# Designing a minibinder for a bacterial HIT domain-containing protein

The target is a bacterial HIT domain-containing protein.

Target sequence: MSDSIFTKIIKGEISAEKVYEDGLTIAFLTIQPVQPGHTLVVPKKQIDQLWDLPDEDYQALMATSKKVAKRIKDVLGVKRVGVKVIGDEVPHAHVHLIPFNSVAEFQQPPKAASSEELSGMAKKLAF

Starting binder: DEERRRRRKQIMYRYEIFKLKLKNYPELLEEVKELMEEEPEEFLEMYLKGYLTPEGFAEYIKENR

A model of the two together, with the target as the first chain:
């Protein structure tokens, strides 16, 4: 099985704006945010569907998702951080964390984000 | 140099994601591969202008290529 885009990011072959990393997980900004601060939380183990993760990797993923969501909420001052798991494009389990103040914001289509925009956001959020 | 290498890695993330969106559109997939091979900065400009879907890319190609 070839490396997914997210495995390549983990290896440093593709650049992404990192927010958090530990032994089992990484969080980085998406290049197509629905809202500013939209972050992906990804297990280092490359498994397509979330539900197929070994328990240790699944629990680490959810723990990181919680830490990162709280960081986003605190730093950006948004009302909520929404959670999505979809997984139909990249065959590597990942959790979307989407900051929002209304359901309409959460439901917006993804937007292109410049490298400067993402770099600035990462400076705020990274821990 | 280091700046060019960093920019290339940043373009690659957008390009790899874009190819996945075009998985079921083989003609458009070939178009984006050619665009990236020949003019990677044009790909980035197109992307940042918001051409993020297969339909949007088809429109971009029709209008600009």
């Amino acid at each position: 099985m070839s490396d997914s885009i997210f495995t390549k990011i983990i290896k440093g072959e593709i650049s992404a704006e990192k927010v958090y990393e530990d032994g089992l997980t990484i969080a980085f900004l998406t290049i197509q945010p629905v809202q500013p601060g939209h972050t992906l939380v990804v297990p280092k183990k490359q498994i397509d569907q979330l539900w197929d993760l070994p328990d240790e990797d699944y629990q680490a993923l959810m723990a990181t998702s919680k830490k990162v969501a709280k960081r986003i909420k605190d730093v950006l001052g948004v009302k909520r951080v929404g959670v999505k798991v979809i997984g139909d494009e990249v065959p590597h389990a990942h959790v979307h964390l989407i900051p929002f103040n209304s359901v309409a914001e959460f439901q917006q289509p993804p937007k292109a984000a410049s490298s400067e925009e993402l770099s600035g956001m990462a400076k705020k959020l990274a821990f | 140099d280091e700046e060019r290498r960093r920019r290339r890695k940043q373009i690659m993330y957008r390009y790899e994601i874009f190819k996945l969106k075009l998985k079921n559109y083989p003609e458009l997939l070939e178009e984006v591969k050619e665009l990236m091979e020949e003019e990677p900065e044009e790909f980035l400009e197109m992307y940042l202008k918001g051409y993020l879907t297969p339909e949007g890319f088809a429109e971009y190609i029709k209008e600009n290529r």

All structures here are predicted, and every verdict on binding is computed from them rather than measured.

## Ser14 and Met17

Problem: With serine in place of Arg14 and methionine in place of Ile17, both in helix 1, how well does this binder bind?

Solution: Probably far less well than before. Originally both residues contact target Ile31, Ile17 also meets target Ile5, and Arg14 hydrogen-bonds to the backbone of target Ala113. The candidate cannot be placed reliably, so neither mutation can be singled out. The starting binder remains the reference.

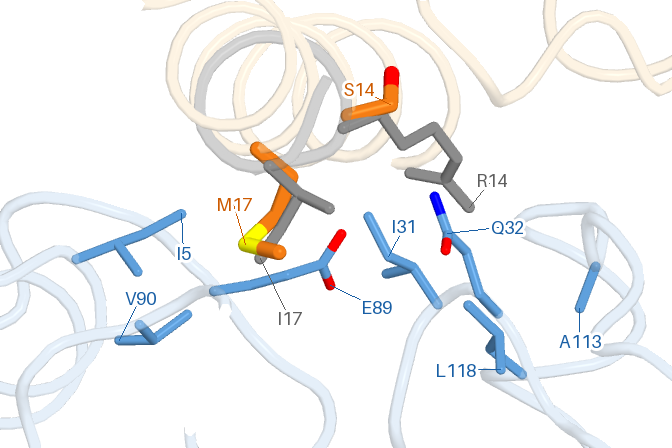
Serine in place of Arg14 and methionine in place of Ile17 near target Ile5, Ile31 and Ala113, with old side chains gray, new ones orange and target residues blue. Only one of the repeated predictions is pictured each time, with dashes for its possible hydrogen bonds; the text follows the consensus of the predictions, so the two can differ.

## Thr9 and Thr47

Problem: What verdict would you give threonine in place of both Lys9 in helix 1 and Tyr47 in helix 3?

Solution: Unfavourable; predicted binding goes down. Thr9 rests against target Ile14 and Ser15 but lacks lysine's hydrogen bond to the backbone of target Gly12. Thr47 loses tyrosine's packing and hydrogen bond with target Gln32. Either shortening could be responsible.

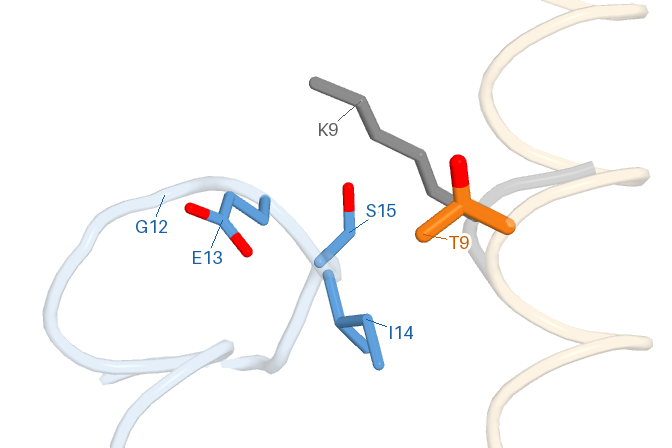
Threonine in place of Lys9, beside target Gly12, Ile14 and Ser15.

## Phe51

Problem: Does phenylalanine in place of Tyr51, in a binder loop, improve complementarity with the target?

Solution: No, predicted binding is essentially unchanged. Neither ring makes lasting contact with the target, so the hydroxyl seems dispensable. The reference keeps Tyr51.

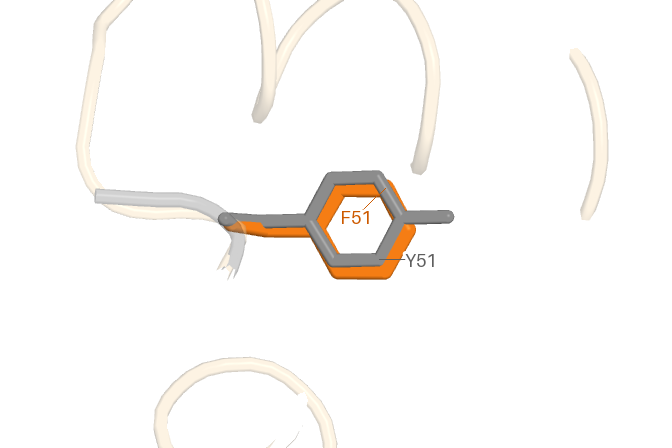
Phenylalanine in place of Tyr51, with no target residue close enough to show.

## Tyr14

Problem: You need a binder at least as good as the reference. Does tyrosine in place of Arg14 clear that bar?

Solution: Yes, and it is predicted to surpass it. Tyrosine keeps the contact with target Ile31 and hydrogen-bonds to the target backbone at Ser115 as well as Ala113. Its rigid ring plausibly covers nonpolar surface while positioning the hydroxyl. This candidate becomes the reference.

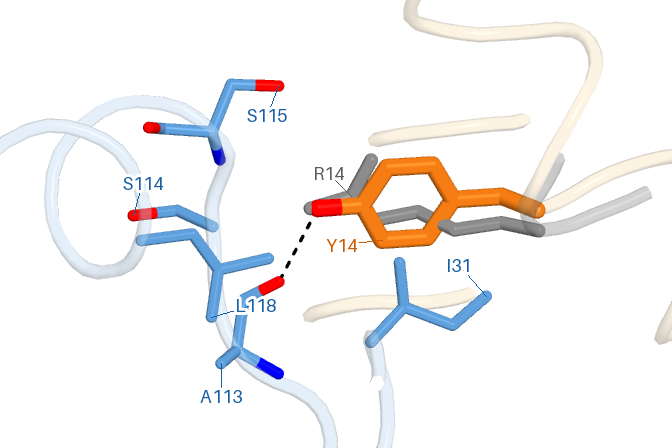
Tyrosine in place of Arg14, near target Ile31, Ala113 and Ser115.

## Gln47

Problem: With glutamine in place of Tyr47, how well does the binder bind?

Solution: Probably less well. Tyrosine lies against target Gln32 and Ala112 and hydrogen-bonds to the former, whereas glutamine only grazes them. Binder Tyr14 also loses its bond to target Ser115. A polar group apparently cannot stand in for the ring.

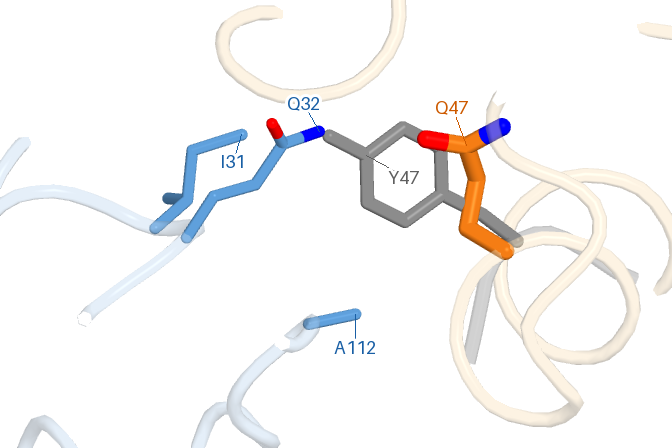
Glutamine in place of Tyr47, near target Ile31, Gln32 and Ala112.

## Tyr21

Problem: What verdict would you give tyrosine in place of Lys21, in helix 1?

Solution: Unfavourable; predicted binding drops sharply. Lysine forms a salt bridge with target Glu89, which a neutral ring cannot replace. No dependable complex emerges, so this explanation is an inference.

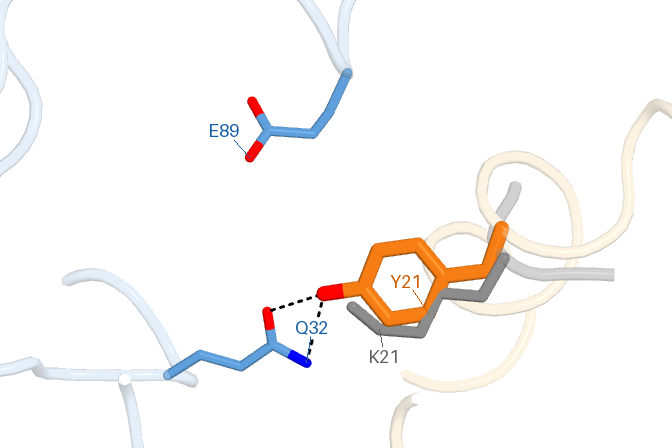
Tyrosine in place of Lys21, near target Gln32 and Glu89.

## Trp13 and Met52

Problem: Do tryptophan in place of Tyr13, in helix 1, and methionine in place of loop residue Leu52 improve complementarity?

Solution: No, modelled binding worsens greatly. Tryptophan keeps tyrosine's target partners (Ile5, Ile9, Ile14, Ala16, Phe28 and Ile31) and adds Thr30, while Met52 adds target Lys111. However, binder Tyr14, Ile17 and Leu20 lose target Ser115, Ile31 and Glu89, respectively. The larger ring may displace its neighbours, though Met52 could share the blame.

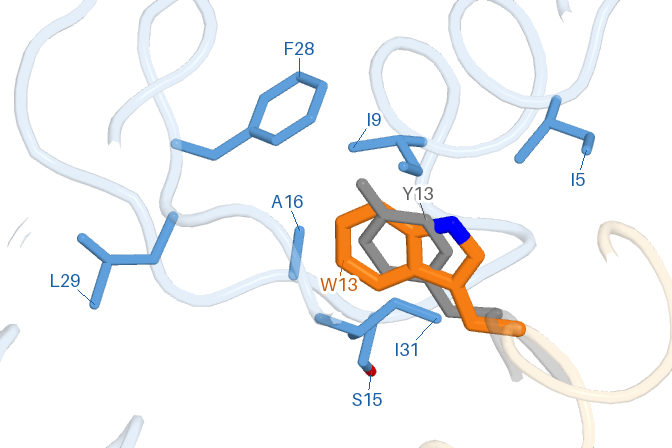
Tryptophan in place of Tyr13, among target Ile5, Ile9, Phe28 and Ile31.

## Leu16

Problem: Is a candidate with leucine in place of Glu16, in helix 1, at least as good as the reference?

Solution: No, it is predicted to fall far short. Both side chains touch target Ile5 and Ile14, and although binder Leu20 loses target Glu89, the contacts hardly explain the drop. Glutamate's charge may suit nearby target Lys8.

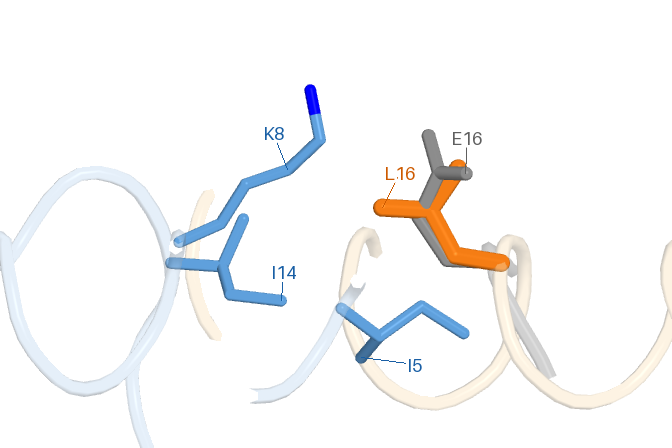
Leucine in place of Glu16, near target Ile5, Lys8 and Ile14.

## Arg9

Problem: How well does the binder bind with arginine in place of Lys9?

Solution: Probably far less well. Contacts with target Glu13 and Ser15 survive, but the hydrogen bond to target Gly12 disappears, and binder Tyr13 and Leu20 both lose target Ile5. Arginine's broader tip may fit this target loop poorly despite the shared charge.

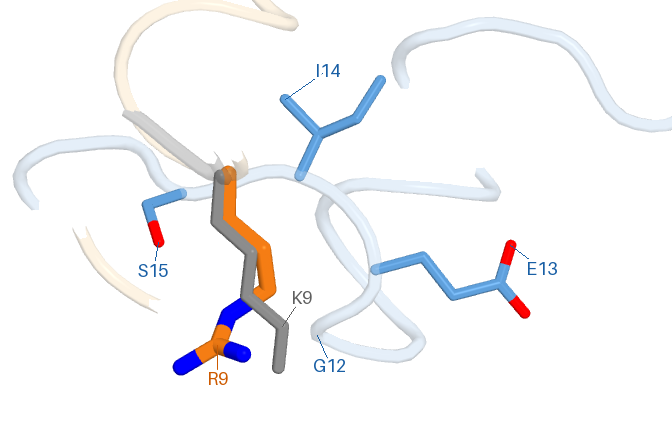
Arginine in place of Lys9, beside target Gly12, Glu13 and Ser15.

## Val20

Problem: What is your verdict on valine in place of Leu20, in helix 1?

Solution: Unfavourable; expected binding falls steeply, and the binder's placement becomes uncertain. Leucine reaches target Ile5, Glu89 and Val90. Valine is shorter and less suited to helices, and either property might matter.

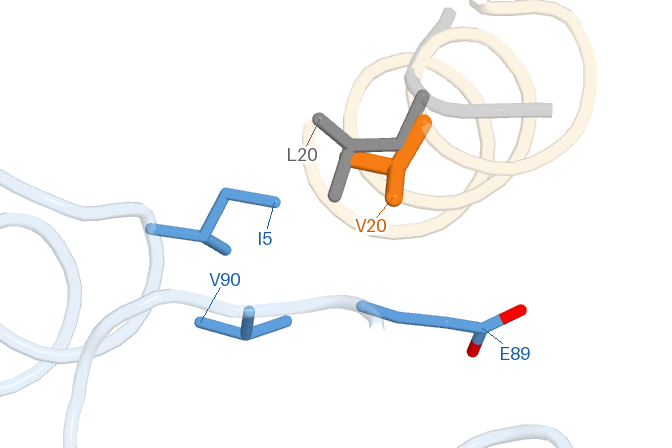
Valine in place of Leu20, near target Ile5, Glu89 and Val90.

## Arg10 and Ala17

Problem: Do arginine in place of Gln10 and alanine in place of Ile17 improve the fit of helix 1?

Solution: No, predicted binding stays about level. Position 10 only skims the target either way, and alanine gives up most of the packing against target Ile5 and Ile31. A new salt bridge between binder Glu16 and target Lys8 may compensate. Neither mutation is kept.

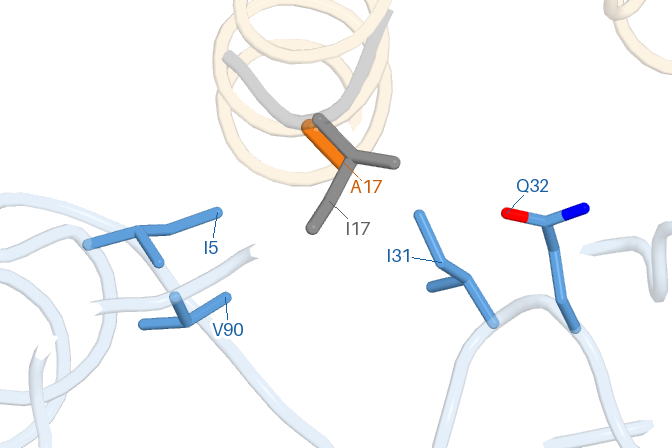
Alanine in place of Ile17, near target Ile5 and Ile31.

## Gln21

Problem: The bar is still the reference. Does glutamine in place of Lys21 clear it?

Solution: No, its predicted binding falls short. The salt bridge to target Glu89 gives way to a faint contact with target Gln32. As with tyrosine here, losing the positive charge is a likely cost.

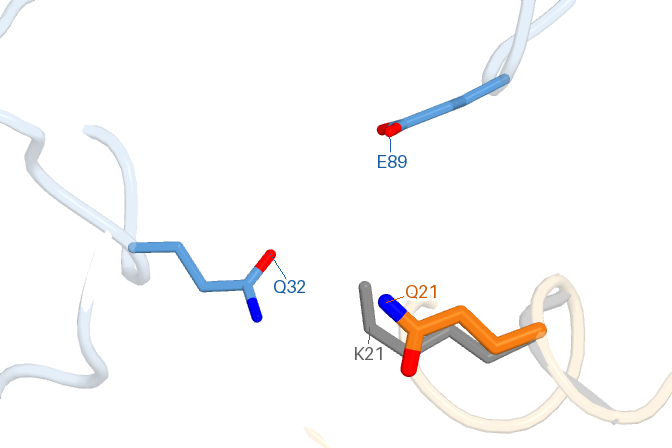
Glutamine in place of Lys21, near target Gln32 and Glu89.

## Tyr21 and Thr48

Problem: With tyrosine in place of Lys21 and, in helix 3, threonine in place of Leu48, how well does the binder bind?

Solution: Probably much less well, with no convincing bound arrangement. Leucine normally lies against target Ala112 and Ser114. Tyr21 alone already does severe damage, so threonine's effect is unknown.

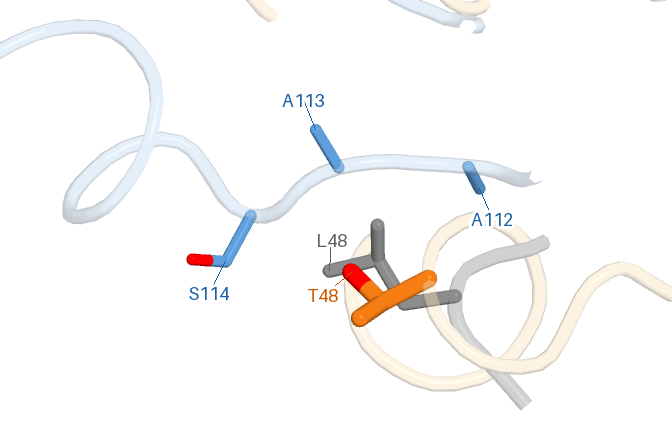
Threonine in place of Leu48, beside target Ala112, Ala113 and Ser114.

## Gln14

Problem: How would you judge glutamine in place of Tyr14?

Solution: Unfavourable; computed binding goes far down, and the new contacts cannot be established. Flexible glutamine presumably cannot both cover target Ile31 and hold the target backbone at Ala113 and Ser115.

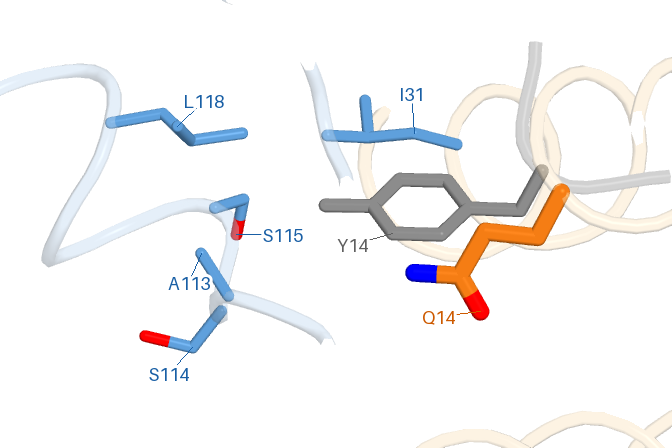
Glutamine in place of Tyr14, near target Ile31, Ala113 and Ser115.

## Met17

Problem: Does methionine in place of Ile17, on its own, improve complementarity?

Solution: Yes, predicted binding improves. Methionine retains target Ile5 and Ile31 and also reaches target Val90, probably thanks to its longer, flexible chain. This suggests that losing Arg14 to serine drives the first candidate's result. Met17 joins Tyr14 in the reference.

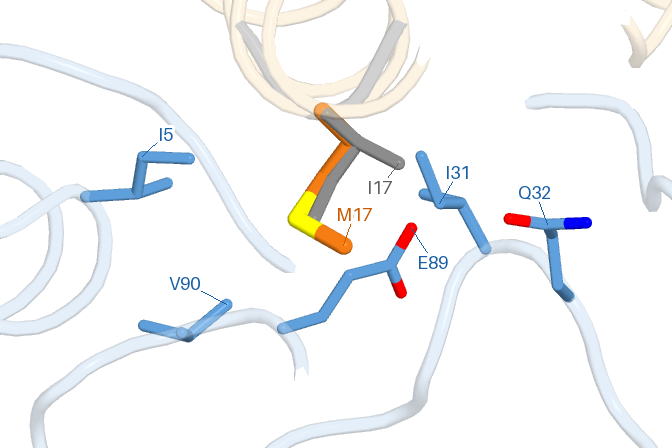
Methionine in place of Ile17, among target Ile5, Ile31 and Val90.

## Ala12

Problem: Does alanine in place of Met12, in helix 1, at least equal the new reference?

Solution: Yes, it roughly matches it in predicted binding. Alanine still touches target Ile14, so a long side chain appears unnecessary. The reference keeps Met12.

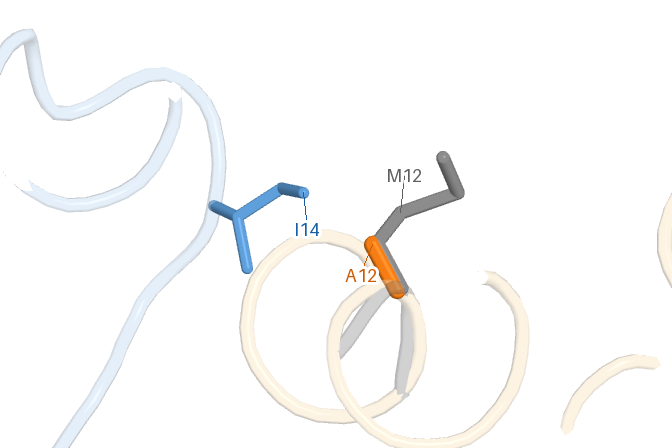
Alanine in place of Met12, beside target Ile14.

## Leu18 and Asn52

Problem: With leucine in place of Phe18, in helix 1, and asparagine in place of Leu52, how well does the binder bind?

Solution: Probably better than before. Position 18 has no consistent target contact either way, and position 52 merely brushes target Gln32, now also Ala112. The benefit may be indirect: binder Lys21 gains a hydrogen bond to target Gln32, and binder Tyr47 gains packing against target Ile31. Neither mutation earns sole credit, and both enter the reference.

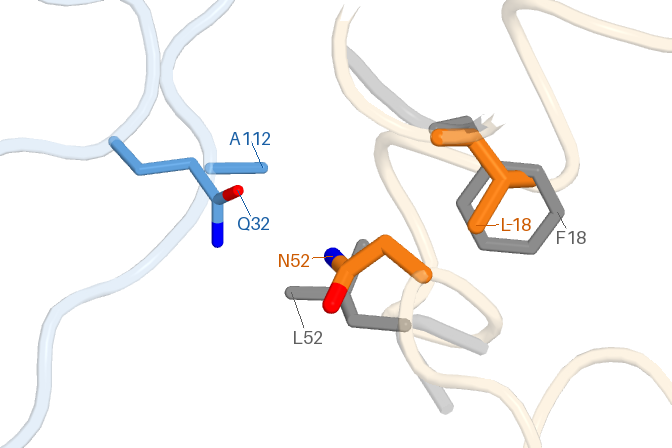
Leucine in place of Phe18 and asparagine in place of Leu52, with target Gln32 and Ala112.

## Arg14 and Ala17

Problem: What verdict would you give arginine in place of Tyr14 with alanine in place of Met17?

Solution: Unfavourable; predicted binding drops greatly. Arginine loses the hydrogen bond to target Ser115, while alanine loses target Val90 and scarcely reaches target Ile5 and Ile31. Both losses may contribute, and the reference stands.

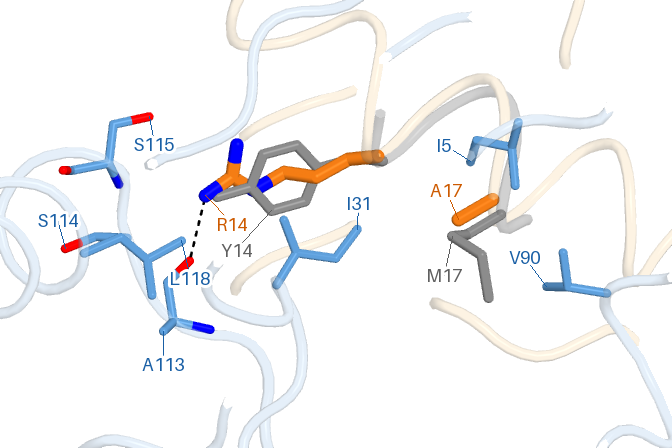
Arginine in place of Tyr14 and alanine in place of Met17, near target Ile5, Ile31, Val90 and Ser115.

## What this target wants

The best design carries Tyr14, Met17, Leu18 and Asn52. Its interface is confidently modelled, and it is predicted to bind far better than the starting binder.

Final binder: DEERRRRRKQIMYYYEMLKLKLKNYPELLEEVKELMEEEPEEFLEMYLKGYNTPEGFAEYIKENR

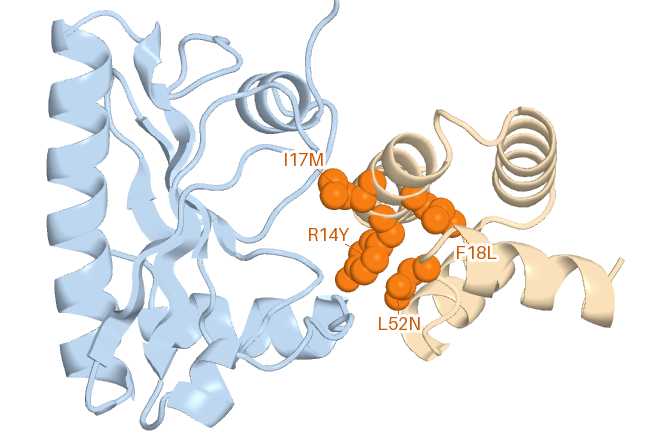
The final complex, with the target pale blue, the binder pale orange and mutated side chains as orange spheres.

The predictions favour a largely nonpolar face on binder helix 1: Tyr13 against the target's isoleucines and Phe28, with Met17 and Leu20 reaching target Ile5 and Val90. At binder positions 14 and 47 they favour tyrosines, which combine packing with hydrogen bonds, while binder Leu48 lies along the target's Ala112 to Ser114 loop.

Among the binder's charged residues, they favour Lys9 for the backbone of target Gly12, Glu16 near target Lys8, and Lys21 near target Glu89 and Gln32, the latter being its partner in the final model. Binder positions 12 and 51 appear tolerant.

The predictions argue against neutralising Glu16 or Lys21, shrinking Tyr14, Leu20 or Tyr47, putting arginine at position 9 and, less certainly, enlarging Tyr13.